How does a small protein grip a patch where greasy side chains lie beside charged ones? This site on bacterial ribose 5-phosphate isomerase B presents tryptophan, phenylalanine and leucine, which favor burial, along with arginine and glutamate, which need water or polar partners.

Target sequence: MAERIPIASDHAGYELKQHLSRALRELGYEVEDLGTNSPASTDYPDYAHPLAEKVESGEVKRGVLLCGTGLGMSYAANRHPGVRAAVAWAPEIAALARQHNDANVLVLPARFVSEEDGVQILKTWLETPFEGGRHQKRVDKIEASGHEHSGDK

Starting minibinder, 93 residues: SEAIERIREVLEKYLSPEALEAAIKALELAEKRVLAGENLNGKKIEKNGIEFKYVGERYPEGIELAVIFKHDNRYFMIDYFDGNVPLLIVDLN

Backbone model:
């Protein structure tokens, strides 16, 4: 079975989303396009949350979000436990987010990223392994929050 | 502008004086052009060896202006909208 990758955007990311969906299929992935379905104005949280829920639940391993600068998508997605959304506008940024932070949601700032650059960033993100080790220890603290053991009094 | 002065205060912690001046002048010029109605989407300039890429256009509600650049192995995104100035820095070091 091909890996299924959900992809979603607001209106600003719509055209780049269509291009990257084709690129993902050419790379052998099954693409789940969660919208938006046209360039008409939309609200980015309506697309970020359904995708983040799939990653949070473990239904899929990872996903791709697109909006204008990427910041709004990252805010909404990162509200979900276990989701690590990273904004990347160059391949080196995507690589670092994978290597050090185990990013499982790629966020592309469509207003800055050409179709060609978007494909390169996406490929880098898909192909770059998490380094683990000391980075795993730090990533694990994201979910720990520091409150859970106060009750052993 | 007040937003640009706040940006200066943050960027001076990361940029040499020459790079800081280039970045601030690039933002000031871009702000003026967008306020005058020019669309800067996809435009680039180079100052002091730094390439600045812009998003900039005027809407009925205000302006959108954002810039990305790379300097000294750091990537910068400055997103200016309606007086808010989110700044994202990615340090590759």
């Amino acid at each position: 079975m091909a890996e299924r990758i959900p992809i979603a955007s607001d209106h600003a990311g719509y055209e780049l989303k269509q291009h990257l969906s084709r690129a993902l299929r050419e790379l052998g992935y099954e693409v789940e396009d969660l919208g938006t379905n046209s360039p008409a104005s939309t609200d980015y949280p309506d697309y970020a949350h359904p995708l983040a829920e799939k990653v949070e639940s473990g239904e899929v391993k990872r996903g791709v979000l697109l909006c204008g600068t990427g910041l709004g998508m990252s805010y909404a997605a990162n509200r979900h436990p276990g989701v690590r959304a990273a904004v990347a506008w160059a391949p080196e940024i995507a690589a670092l987010a994978r290597q050090h932070n185990d990013a499982n949601v790629l966020v592309l700032p469509a207003r800055f990223v050409s179709e060609e650059d978007g494909v390169q960033i996406l490929k880098t993100w898909l192909e770059t392994p998490f380094e683990g080790g000391r980075h795993q220890k730090r990533v694990d603290k994201i979910e720990a929050s520091g409150h859970e053991h106060s009750g052993d009094k | 502008s007040e937003a640009i002065e706040r940006i200066r205060e943050v960027l001076e912690k990361y940029l040499s004086p020459e790079a800081l001046e280039a970045a601030i002048k690039a933002l000031e010029l871009a702000e003026k052009r967008v306020l005058a109605g020019e669309n800067l989407n996809g435009k680039k300039i180079e100052k002091n060896g730094i390439e600045f890429k812009y998003v900039g256009e005027r809407y009925p509600e205000g302006i959108e202006l954002a810039v990305i650049f790379k300097h000294d192995n750091r990537y910068f995104m400055i997103d200016y909208f309606d007086g808010n100035v989110p700044l994202l820095i990615v340090d590759l070091n």

The binder meets the site with a β-sheet. Its V55, A66, I68 and M77 surround target F112, its I68, Y75, M77 and L88 cover target W89, and its E64 pairs with target R111. All structures and binding effects here are computed, with no experimental test. Each step edits the running best, initially the starting design, and only predicted improvements carry forward.

Problem 1. Binder K53, on strand 2, grazes target F112 and D117, while loop residue L92 rests against target E92. Is K53L/L92R beneficial, detrimental or neutral?

Solution. Strongly detrimental, by prediction. The variant has no reliable modeled placement, although arginine might seem a natural partner for glutamate. Without contacts to inspect, the cause remains open.

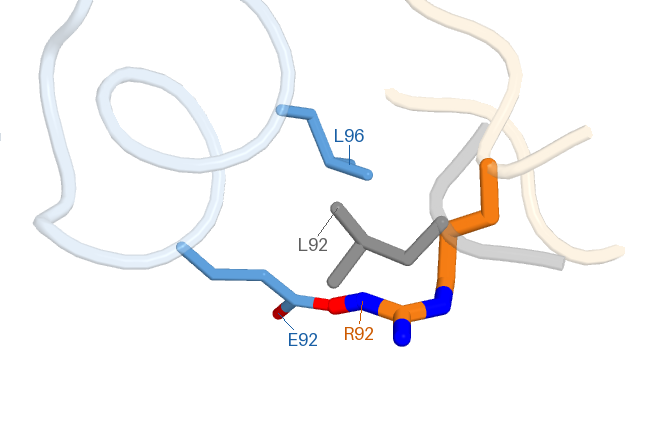
L92R near target E92 and L96, with the old side chain gray, the new one orange and target residues blue. Each close-up shows one of several predicted models, with close polar atoms joined by dashes; only those that persist from model to model count as bonds in the text.

Problem 2. Binder V67, on strand 3, only brushes target F112, and loop residue D72 has no lasting target contact. Is the V67A/D72E variant going to bind worse?

Solution. No, it is predicted to bind better and becomes the running best. A67 still brushes target F112 and E72 finds no regular partner, so the contacts do not explain the gain.

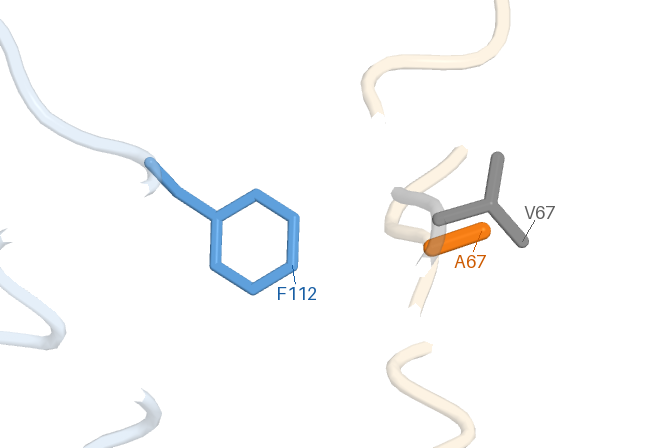
V67A beside target F112.

Problem 3. Binder M77, on strand 4, lies against target T69, L71, W89, P109 and F112. Should M77V be avoided?

Solution. Yes, predicted binding drops sharply, and no dependable complex emerges. Methionine is long and flexible, and a short, branched valine probably cannot fill the same space at the center of the patch.

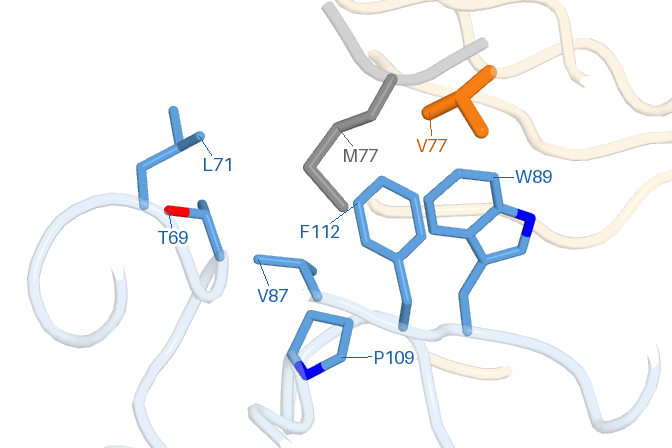
M77V among target T69, L71, V87, W89, P109 and F112.

Problem 4. Binder L88, on strand 5, contacts target V87 and W89. Is there reason to worry about L88F?

Solution. Yes, binding is predicted to worsen. F88 keeps those neighbors and adds target L71, but binder A66 loses contact with target F112. The ring may shift the sheet, gaining contact locally at a cost elsewhere.

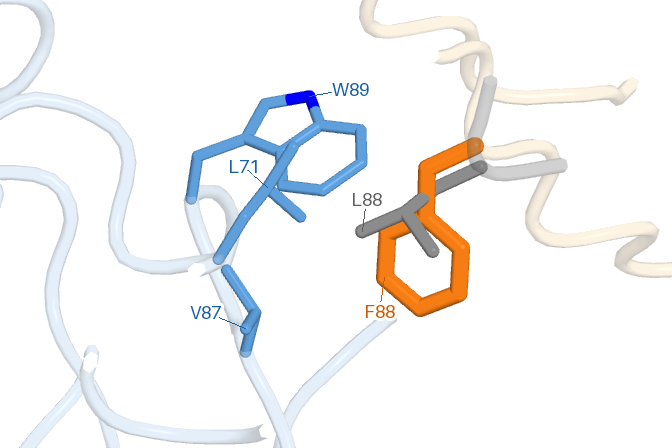
L88F with target L71, V87 and W89.

Problem 5. On binder strand 3, A67 skims target F112 and K70 forms a salt bridge with target E92. How is binding affected by A67V/K70H?

Solution. Negatively, in the prediction. The restored V67 also skims target F112, while H70 has no stable partner. Histidine is shorter than lysine and mostly uncharged, making the lost salt bridge a plausible cause, though the reversal at 67 may contribute.

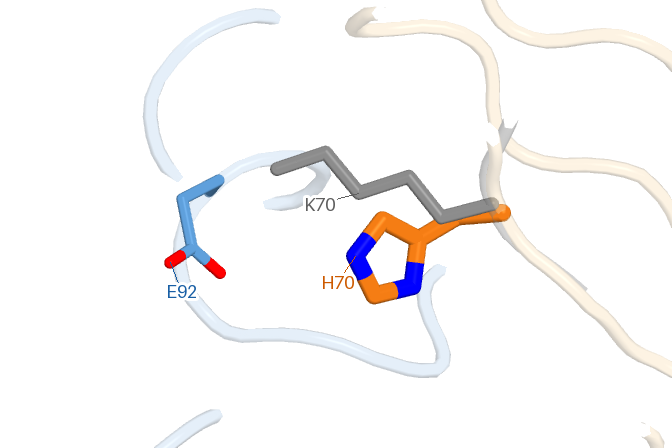
K70H near target E92.

Problem 6. Binder A66, on strand 3, sits against target F112. Is A66L an edit you would regret ordering?

Solution. Probably, since predicted binding gets far worse. L66 touches target T69 as well as F112, but binder P86 loses contact with target L71. A larger side chain here likely props the surfaces apart.

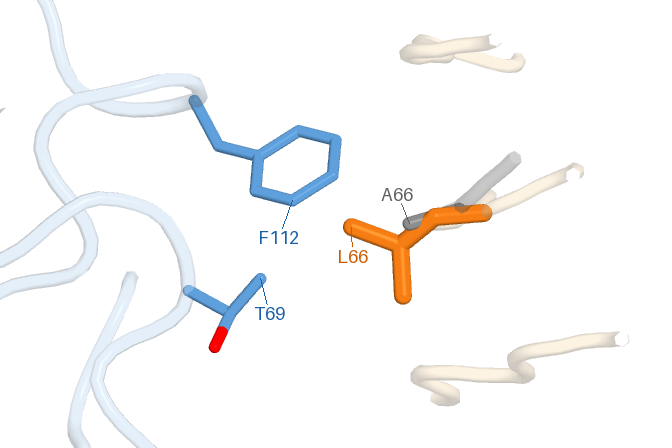
A66L with target T69 and F112.

Problem 7. Binder I68, on strand 3, touches both target W89 and F112. Choose one label for I68A: beneficial, detrimental or neutral.

Solution. Detrimental, as modeled. A68 retains target F112 but loses W89, and binder M77 parts from target P109. A new backbone hydrogen bond between binder G42 and target R111 apparently cannot repay the lost hydrophobic packing.

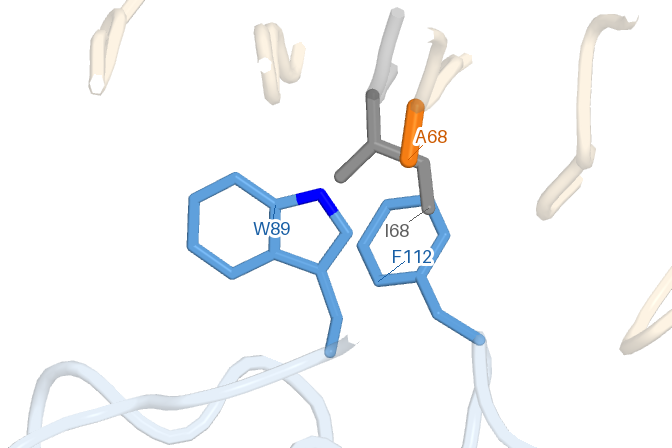
I68A with target W89 and F112.

Problem 8. Binder I68 spans target W89 and F112. Binder Y75, on strand 4, lies against target W89, A90, E92 and I93 and hydrogen-bonds to that glutamate. Will I68M/Y75H bind worse?

Solution. Yes, far worse by prediction, with no trustworthy bound arrangement. Histidine may lack tyrosine's reach, and methionine may fit less snugly than isoleucine, but their effects cannot be separated.

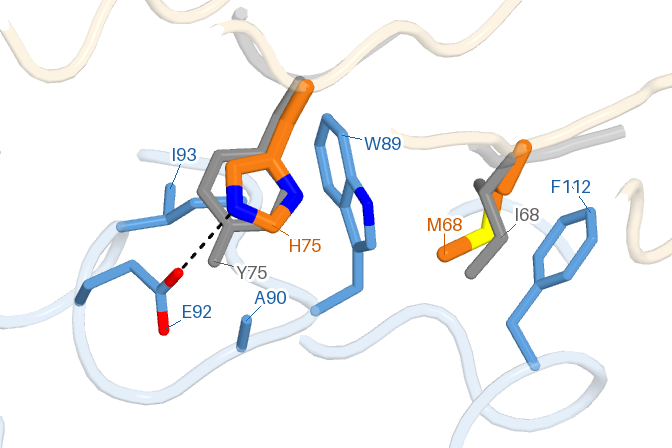
I68M/Y75H among target W89, A90, E92, I93 and F112.

Problem 9. Binder L88, on strand 5, still rests on target V87 and W89. Should L88Y be avoided?

Solution. Not necessarily; it is predicted to be about neutral, and leucine stays. Y88 touches target L71, V87 and W89, just as F88 does. Its hydroxyl might offset a cost of the bulky ring, but these shared contacts do not explain the difference.

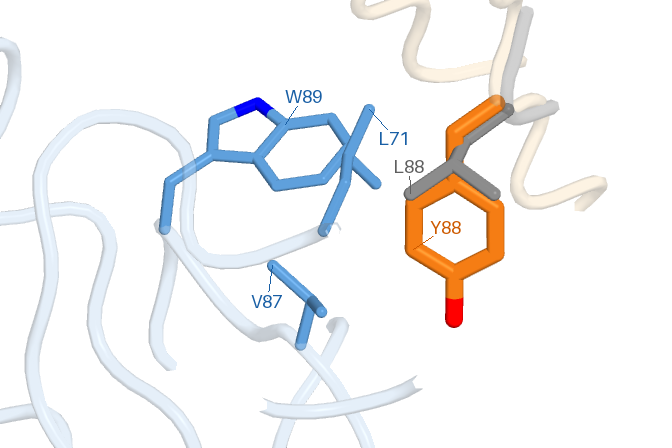
L88Y with target L71, V87 and W89.

Problem 10. Binder P86, on strand 5, leans on target L71. Should you worry that P86E might wreck binding?

Solution. No, it is expected to enhance binding, and it joins the running best. E86 keeps the contact with target L71 and also reaches the target's Y75, forming a hydrogen bond. The gain plausibly comes from this bond, though removing proline may also relax the strand.

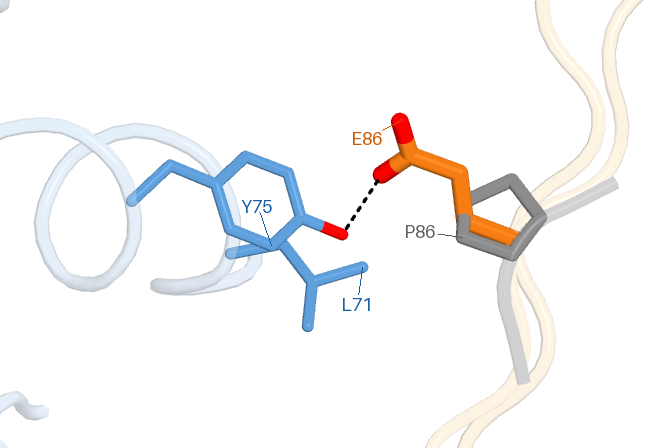
P86E with target L71 and Y75.

Problem 11. Binder F76, on strand 4, makes only glancing contact with target W89, and loop residue L92 meets target E92. How is binding affected by F76K/L92E?

Solution. Very negatively, as computed, and the bound position becomes uncertain. Lysine at 76 may disturb the binder's own hydrophobic packing, while the new glutamate may repel target E92. Either or both could be responsible.

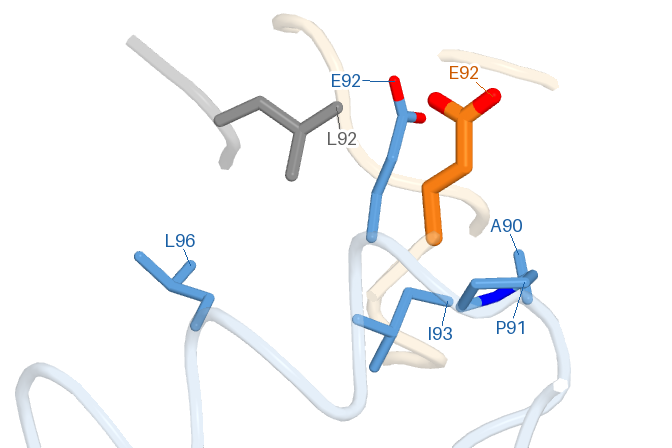
L92E, overlaid on the earlier design's pose, with target A90, P91, E92, I93 and L96.

Problem 12. Binder V55, on strand 2, contacts target R111 and F112, and A66, on strand 3, meets the same phenylalanine. Would you regret ordering V55Q/A66I?

Solution. Probably; predicted binding falls steeply. Q55 keeps valine's neighbors and hydrogen-bonds to the backbone of target R111, while I66 adds target T69. However, binder E57 loses its salt bridge to target R111, and binder M77 loses target F112. Crowding at 66 would agree with A66L, although Q55 may share the blame.

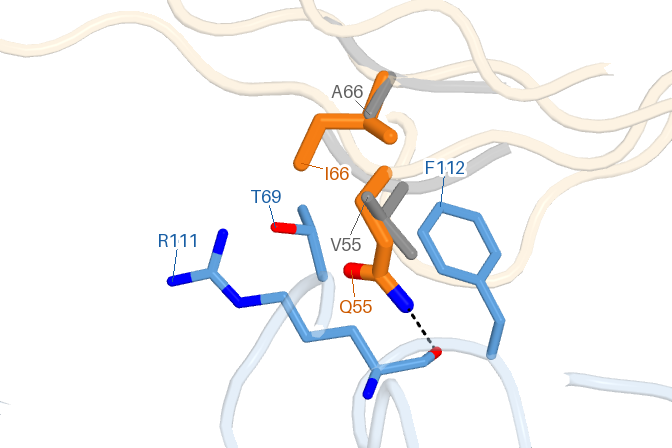
V55Q/A66I with target T69, R111 and F112.

Problem 13. On binder strand 2, V55 lies against target R111 and F112, while G56 just grazes the arginine. Is V55D/G56Y beneficial, detrimental or neutral?

Solution. The prediction is strongly detrimental. D55 forms a salt bridge with target R111 and still touches F112, Y56 has no persistent contact, and binder K70 loses its bridge to target E92. Burying a charge against an aromatic ring may be costly, as may replacing a flexible glycine.

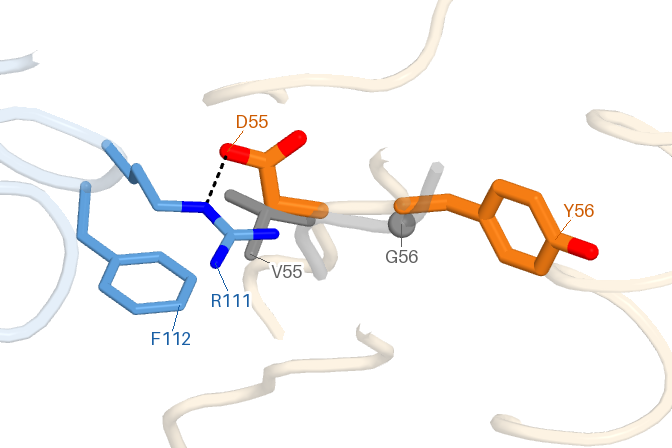
V55D/G56Y with target R111 and F112.

Problem 14. Binder F76, on strand 4, brushes target W89, and V90, on strand 5, sits against target I93. Is F76M/V90E going to bind worse?

Solution. Yes, it is predicted to. Both new residues keep the old contacts, and binder D79 settles against target L71, but the bridge from binder K70 to target E92 disappears. A carboxylate probably suits target I93 poorly, though methionine's share in the loss is unknown.

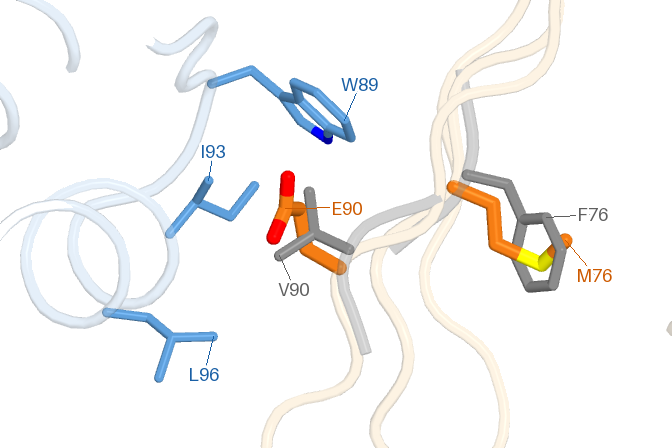
F76M/V90E with target W89, I93 and L96.

Problem 15. In the running best, binder D79, on strand 4, only skims target T69 and L71, and N84, on strand 5, has no consistent target contact. Should D79E/N84R be avoided?

Solution. No, it boosts predicted binding, and both edits are kept. E79 now rests against target T69 and L71, while R84 remains without a regular partner. Elsewhere, binder N41 and the backbone of binder L40 gain hydrogen bonds to target R111. Glutamate's extra reach may help, but neither edit is tested alone.

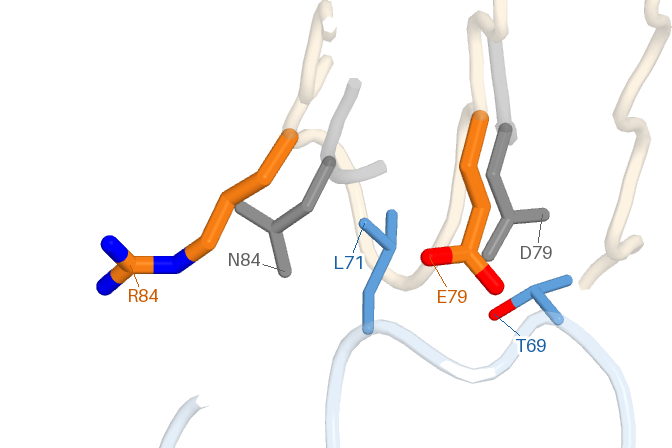
D79E/N84R with target T69 and L71.

The overall best carries V67A/D72E/D79E/N84R/P86E. It is predicted to bind far better than the start, with a confidently modeled interface.

Final sequence: SEAIERIREVLEKYLSPEALEAAIKALELAEKRVLAGENLNGKKIEKNGIEFKYVGERYPEGIELAAIFKHENRYFMIEYFDGRVELLIVDLN

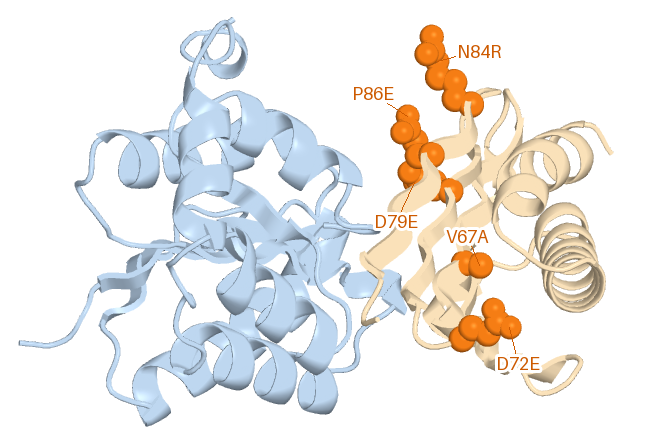
The final complex, with the target pale blue, the binder pale orange and side chains that differ from the start as orange spheres.

For this target, the predictions favor a closely fitted hydrophobic center over W89 and F112. On the binder, that means a long methionine at 77, isoleucine's bulk at 68 and a small alanine at 66. Position 88 accepts leucine or tyrosine more readily than phenylalanine. Binder V55, Y75, V90 and L92 appear worth retaining, although the evidence comes only from paired edits.

Around that center, the predictions favor polar partners: binder K70 and Y75 for target E92, binder E86 for target Y75, and binder E57, E64 and residues 40 to 42 for target R111, with binder E79 reaching target T69 and L71. They argue against shrinking binder residues 68 or 77, enlarging 66 and, more tentatively, placing acids at 55, 90 or 92. An added contact is a poor trade in these models when it disturbs the fit elsewhere.